The target is an endoribonuclease L-PSP family protein from Burkholderiales.

Target sequence: MPAGHYAPAIIHDQLVYMSGTLPLGLSTHAPTPDSSFEAQLRQLLANCDAVLHAAGSATHKVISFTLYLTELGDWDAADQLLADFFGEHRPSRSVICVPRIRKGYAVQATLIAAL

Starting nanobody, numbered sequentially: EVQLLESGGGLVQPGGSLRLSCAASGRTSGILDMAWFRQAPGKERELVSEIVDGVITLYADSVKGRFTISRDNSKNTLYLQMNSLKPEDTAVYYCNADAIIDGREEIYWGQGTLVTVSS

All structures and binding effects here are computed, not measured.

## Mutant 1

Problem: The binder's CDR2 residue Glu50 forms a salt bridge with target Lys103, and Tyr59 grazes target Leu26. What do E50D and Y59H do?

Solution: They cause a large predicted loss, and the complex cannot be modelled reliably. Aspartate keeps the charge but may be too short to reach the lysine, though Y59H could also contribute.

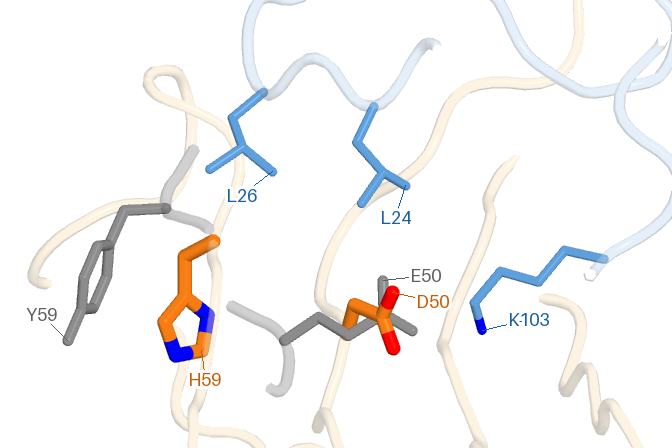
E50D and Y59H near target Leu24, Leu26 and Lys103, with old side chains gray, new ones orange and target residues blue. These views use one predicted model apiece and draw its polar contacts as dashes; the discussion ignores those that don't recur across predictions.

## Mutant 2

Problem: Binder Val52 rests against target Leu24, while Glu105 in CDR3 skims target Arg102 and Lys103. How do V52I and E105D fare?

Solution: Predicted binding is reduced, with no dependable structure. Isoleucine may crowd Leu24, or the shorter acid may sit less well beside the basic residues.

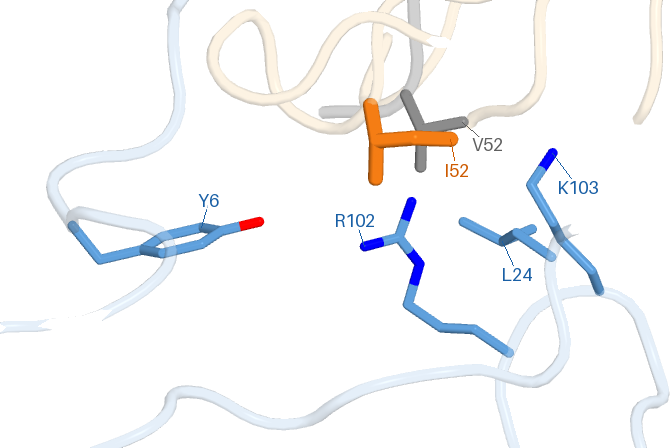
V52I with target Tyr6, Leu24, Arg102 and Lys103.

## Mutant 3

Problem: Binder Asp33 (CDR1) and Asp98 (CDR3) each form salt bridges with target Arg102 and Lys103. What follows from D33W and D98F?

Solution: The pair is computed to be highly unfavorable, and the binder's placement becomes uncertain. Two bulky aromatics probably leave the target's positive charges short of polar partners.

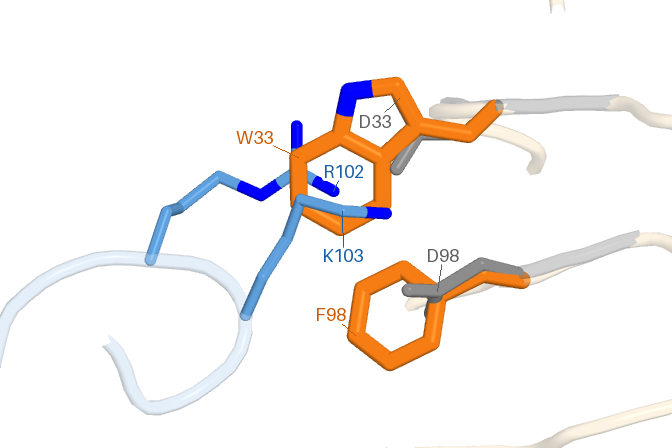
D33W and D98F, overlaid on the baseline pose, with target Arg102 and Lys103.

## Mutant 4

Problem: In CDR2, Gly54 lightly touches target Ala3, and Tyr59 grazes target Leu26. What is the effect of G54P with Y59T?

Solution: Predicted binding is sharply reduced, leaving no trustworthy model. Such faint contacts do not explain the loss, but proline's rigid backbone may distort the loop.

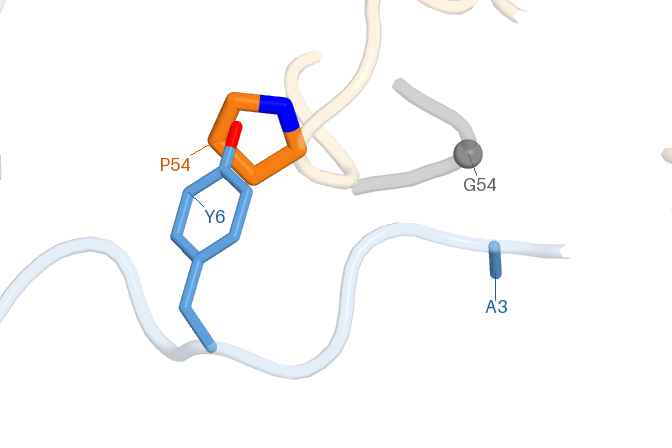
G54P, overlaid on the baseline pose, with target Ala3 and Tyr6.

## Mutant 5

Problem: Binder Asp53 makes a backbone hydrogen bond with target Gly4, hydrogen-bonds to and lies against Tyr6, and pairs with Arg102. Binder Ile56 contacts target Leu24. How do D53S and I56M perform?

Solution: A large predicted loss results, without a reliable complex. Serine cannot form the salt bridge, a plausible cause, although methionine's share is unknown.

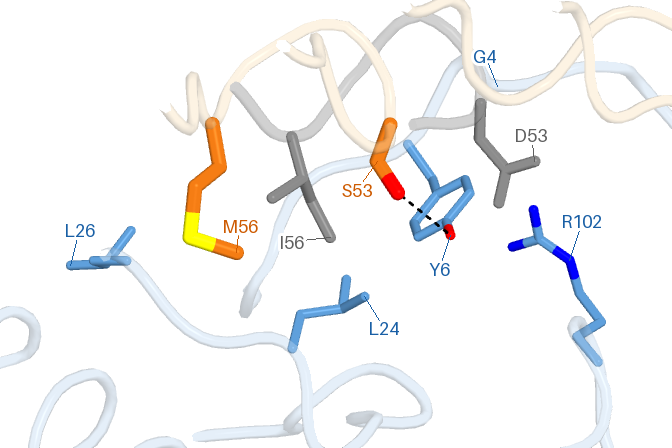
D53S and I56M with target Gly4, Tyr6, Leu24, Leu26 and Arg102.

## Mutant 6

Problem: Binder Asp33 pairs with target Arg102 and Lys103, and Glu50 with Lys103. What happens with the conservative substitutions D33N and E50D?

Solution: Predicted binding is greatly reduced, and no arrangement is convincing. One acid loses its charge and the other its reach, suggesting that similar shape is not enough here.

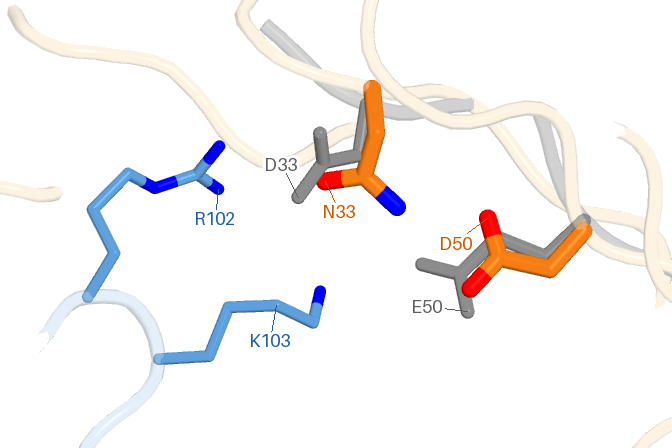
D33N and E50D, overlaid on the baseline pose, with target Arg102 and Lys103.

## Mutant 7

Problem: In CDR3, Asp98 forms salt bridges with target Arg102 and Lys103, while Arg104 has no lasting target contact. What do D98Q and R104E do?

Solution: They give a predicted gain and become the baseline. Gln98 hydrogen-bonds to target Lys103, Glu104 brushes target Arg100, and binder Glu105 gains a hydrogen bond to the Lys103 backbone. Position 98 can evidently be neutral, at least when a nearby charge reversal may ease repulsion from this basic patch.

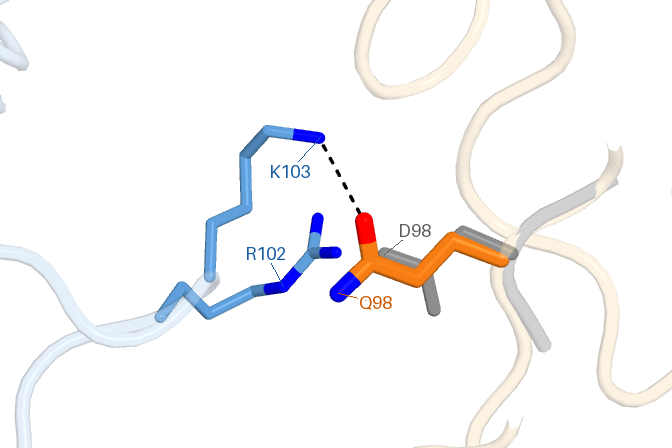
D98Q with target Arg102 and Lys103.

## Mutant 8

Problem: In CDR1, Ser29 grazes target Pro2, and Asp33 pairs with target Arg102 and Lys103. How do S29I and D33Y compare with the baseline?

Solution: The predicted loss is large, and the complex is poorly defined. Tyrosine adds bulk and removes charge, probably the greater disturbance of the two.

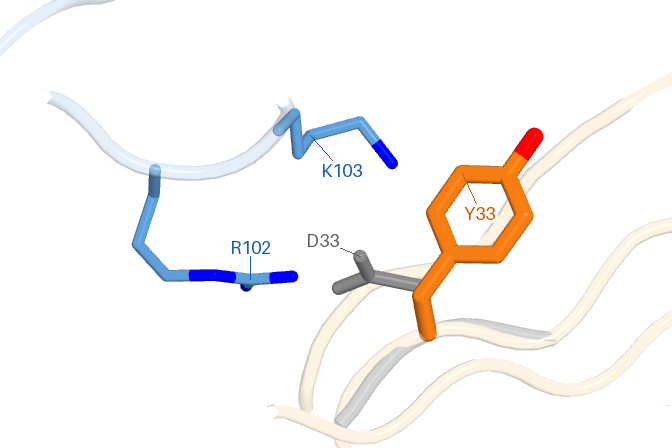
D33Y, overlaid on the baseline pose, with target Arg102 and Lys103.

## Mutant 9

Problem: Binder Ser29 skims target Pro2. Binder Glu105 now forms a salt bridge with target Arg102, alongside its bond to the Lys103 backbone. What comes of S29G and E105D?

Solution: The combination is computed to be unfavorable. Gly29 still skims Pro2, but Asp105 exchanges both interactions for a salt bridge with target Arg100. Glutamate's extra length seems useful, consistent with mutant 2.

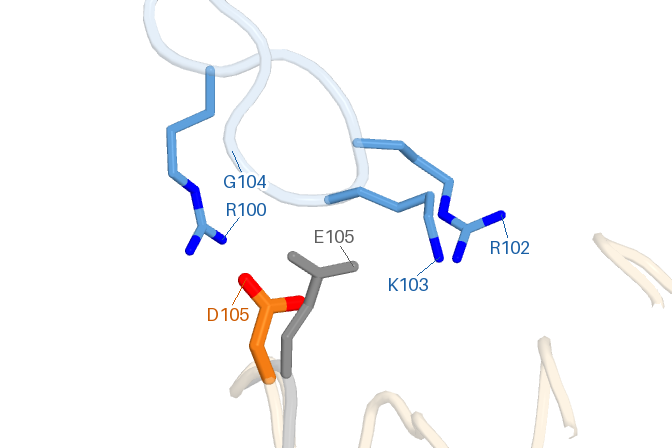
E105D with target Arg100, Arg102, Lys103 and Gly104.

## Mutant 10

Problem: Neither Glu106 nor Ile107 in CDR3 contacts the target consistently. What is expected of E106Y and I107A?

Solution: Predicted binding is essentially unchanged, and the baseline stays. The new residues also remain clear of the target, which probably explains the tolerance.

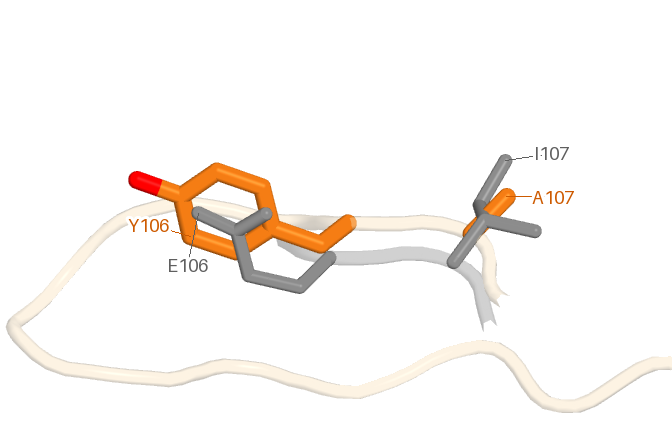
E106Y and I107A, with no target residue close enough to draw.

## Mutant 11

Problem: Binder Asp33 pairs with target Arg102 and Lys103, and Gly103 in CDR3 lightly touches target Arg100. How do D33S and G103P fare?

Solution: They are computed to be strongly unfavorable, with no credible placement. Proline may strain CDR3, but every Asp33 replacement, large or small, accompanies a large predicted loss. That points to its charge, although none is tested alone.

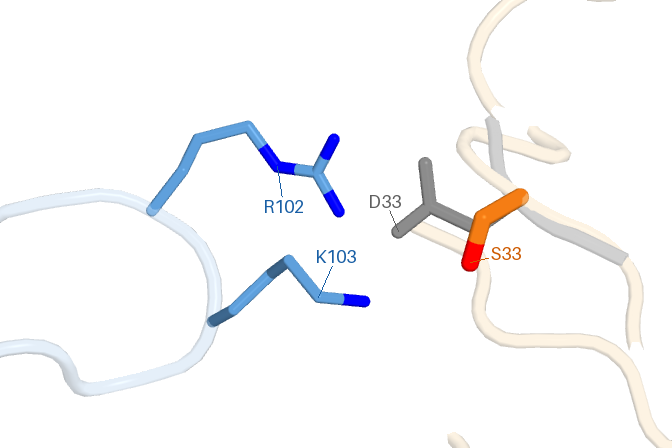
D33S, overlaid on the baseline pose, with target Arg102 and Lys103.

## Mutant 12

Problem: Binder Ile56 lies against target Leu24, while Ile107 has no stable contact. What do I56Y and I107K change?

Solution: Predicted binding is improved, and both substitutions join the baseline. Tyr56 spans target Tyr6, Pro8 and Leu24, whereas Lys107 stays off the interface. The broad ring likely covers more of this hydrophobic surface, though its effect is not isolated.

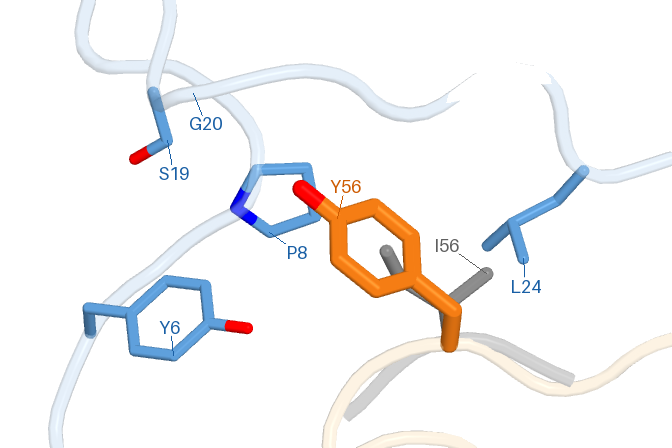
I56Y with target Tyr6, Pro8, Ser19, Gly20 and Leu24.

## Mutant 13

Problem: In CDR1, Thr28 brushes target Met1 and Pro2, and Leu32 leans on target Arg102. What results from T28D and L32E?

Solution: The result is a large predicted loss and an unreliable model. An acid beside arginine might seem attractive, but both new charges lie near binder Asp33 in the loop and may repel it. The cause remains unclear.

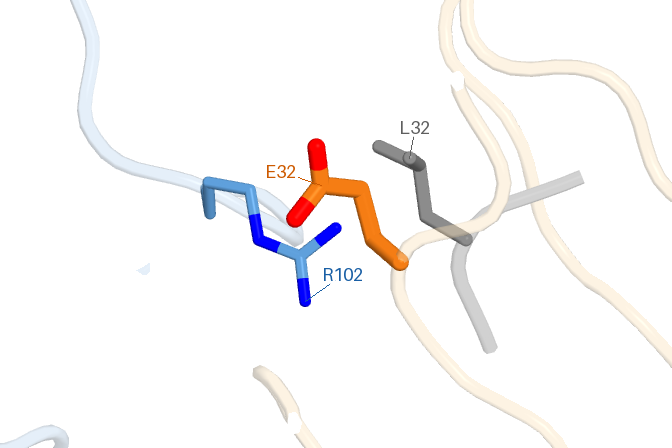
L32E with target Arg102.

## Mutant 14

Problem: Leu58 in CDR2 nestles against target Leu24 and Leu26, while Ile100 in CDR3 makes no persistent contact. What is the effect of L58S and I100E?

Solution: Predicted binding is much reduced, and the binder cannot be placed with confidence. Small, polar serine probably leaves the two leucines uncovered, though I100E might also disturb CDR3.

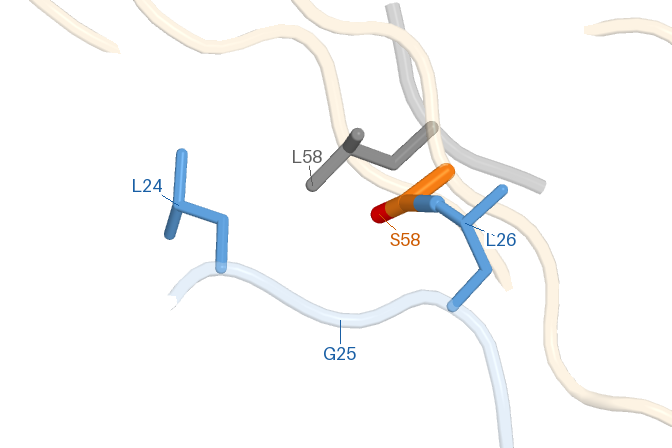
L58S with target Leu24, Gly25 and Leu26.

## Mutant 15

Problem: Binder Gly54 and Gly103 graze target Ala3 and Arg100, respectively. How do G54K and G103S perform?

Solution: The mutant shows a predicted loss. Lys54 contacts target Ala3 and makes backbone hydrogen bonds with Ala3 and Gly4, Ser103's backbone bonds to target Arg100, and Tyr56 bonds to the target Gly20 backbone. However, binder Ile31 and Met34 lose target Met1, and Asp53 loses its Gly4 bond. Displacing the target's N-terminus apparently costs more than the new bonds return.

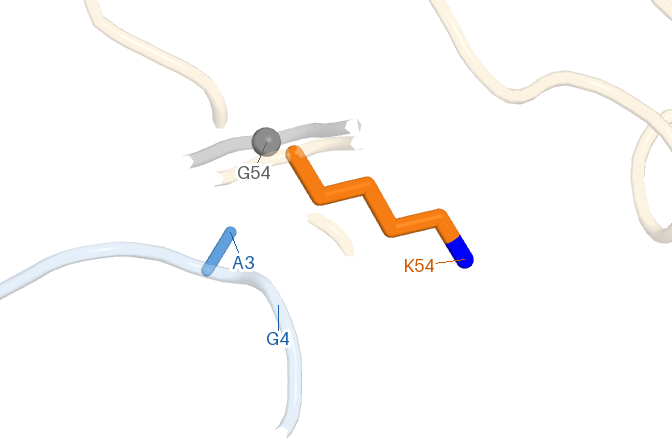
G54K with target Ala3 and Gly4.

## Mutant 16

Problem: Binder Val55 sits against target Gly4, Tyr6 and Pro8, and Tyr56 against Tyr6, Pro8 and Leu24. What follows from V55D and Y56F?

Solution: A large loss is predicted. Asp55 only skims Gly4 and Tyr6, and Phe56 retains just Leu24, although binder Arg71 gains contact with target Ala3. Charge probably suits this nonpolar patch poorly, and the missing hydroxyl may also matter.

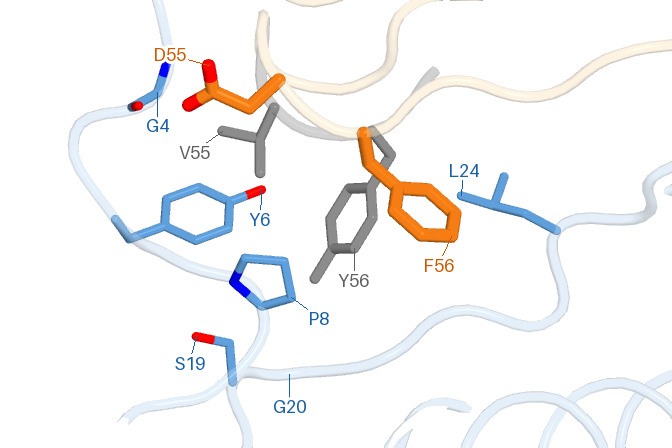
V55D and Y56F with target Gly4, Tyr6, Pro8, Ser19, Gly20 and Leu24.

## Mutant 17

Problem: Binder Leu32 leans on target Arg102, and Asp53 engages target Gly4, Tyr6 and Arg102. What do L32R and D53E do?

Solution: The pair is computed to be favorable and is carried forward. Arg32 and Glu53 keep their predecessors' contacts, while binder Tyr56 gains a hydrogen bond to the target Gly20 backbone. The longer acid may let CDR2 settle better, but the contacts do not show which substitution helps.

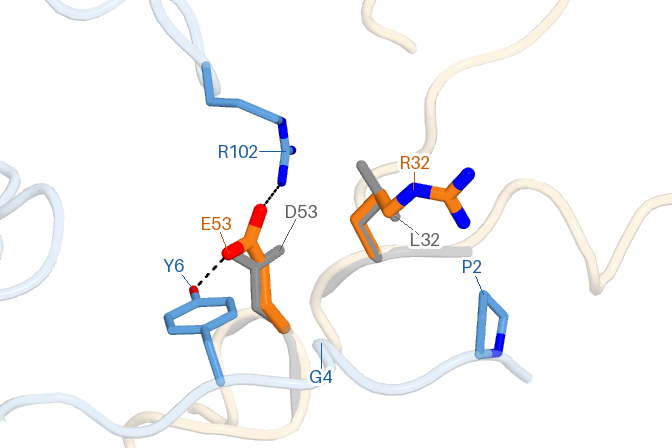
L32R and D53E with target Pro2, Gly4, Tyr6 and Arg102.

## Mutant 18

Problem: In CDR1, Ile31 contacts target Met1, and Arg32 rests on target Arg102. How do I31L and R32Y fare?

Solution: Predicted binding is substantially reduced. Tyr32 moves to target Ala3, which Leu31 merely brushes. Binder Glu53 gains packing with Arg102, but Met34 loses Met1, and framework Arg71 and Asn76 lose hydrogen bonds to the target Pro2 and Met1 backbones. The reshaped loop seems to dislodge the target's N-terminus.

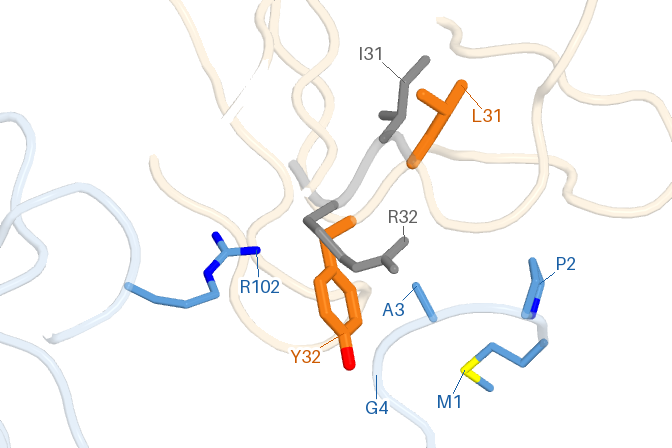
I31L and R32Y with target Met1, Pro2, Ala3, Gly4 and Arg102.

## Mutant 19

Problem: Binder Glu53 engages target Gly4, Tyr6 and Arg102, while Val55 covers Gly4, Tyr6 and Pro8. What happens with E53A and V55E?

Solution: The mutant suffers a large predicted loss and yields no dependable complex. Alanine cannot form the salt bridge, and glutamate likely brings charge to a nonpolar patch, echoing mutants 5 and 16.

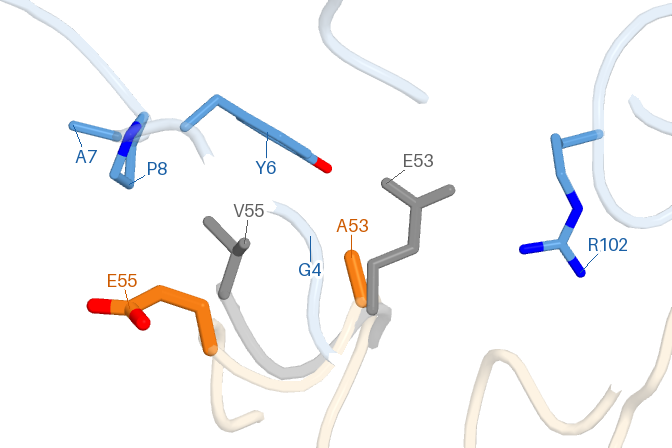
E53A and V55E, overlaid on the baseline pose, with target Gly4, Tyr6, Ala7, Pro8 and Arg102.

## The final design

Mutant 17 is the best overall, carrying L32R, D53E, I56Y, D98Q, R104E and I107K. It has a confidently modelled interface and a large predicted gain over the start.

Final sequence: EVQLLESGGGLVQPGGSLRLSCAASGRTSGIRDMAWFRQAPGKERELVSEIVEGVYTLYADSVKGRFTISRDNSKNTLYLQMNSLKPEDTAVYYCNAQAIIDGEEEKYWGQGTLVTVSS

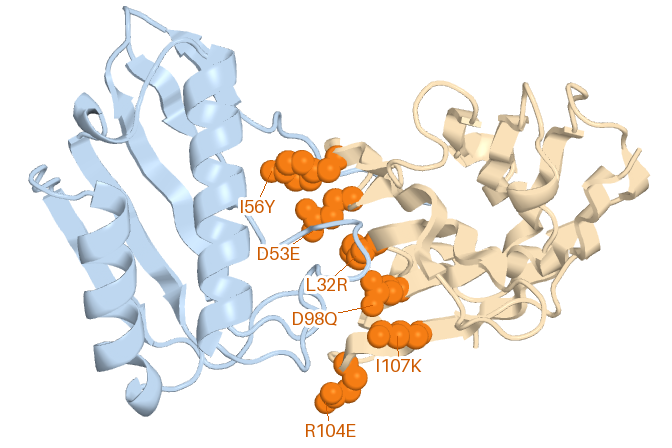
The final complex, with the target pale blue, the binder pale orange and changed side chains as orange spheres.

## What this target wants

Because substitutions come in pairs, single-position preferences are inferences. Against target Arg100, Arg102 and Lys103, the predictions favor binder acids: Asp33 and glutamates at 50, 53, 104 and 105, supported by polar Gln98. Position 32 accepts leucine or arginine against Arg102.

For target Tyr6, Pro8, Leu24 and Leu26, they favor nonpolar binder Leu47, Val52, Val55 and Leu58, plus Tyr56 with its ring and hydroxyl. Binder Ile31, Met34, Arg71 and Asn76 hold the target's N-terminus, while positions 106 and 107 appear tolerant.

The predictions argue against neutralizing binder position 33 or 53, shortening Glu50 or Glu105, putting an acid at 55 or a small polar residue at 58, replacing Gly54 or Gly103, and reshaping CDR1 in ways that release target Met1.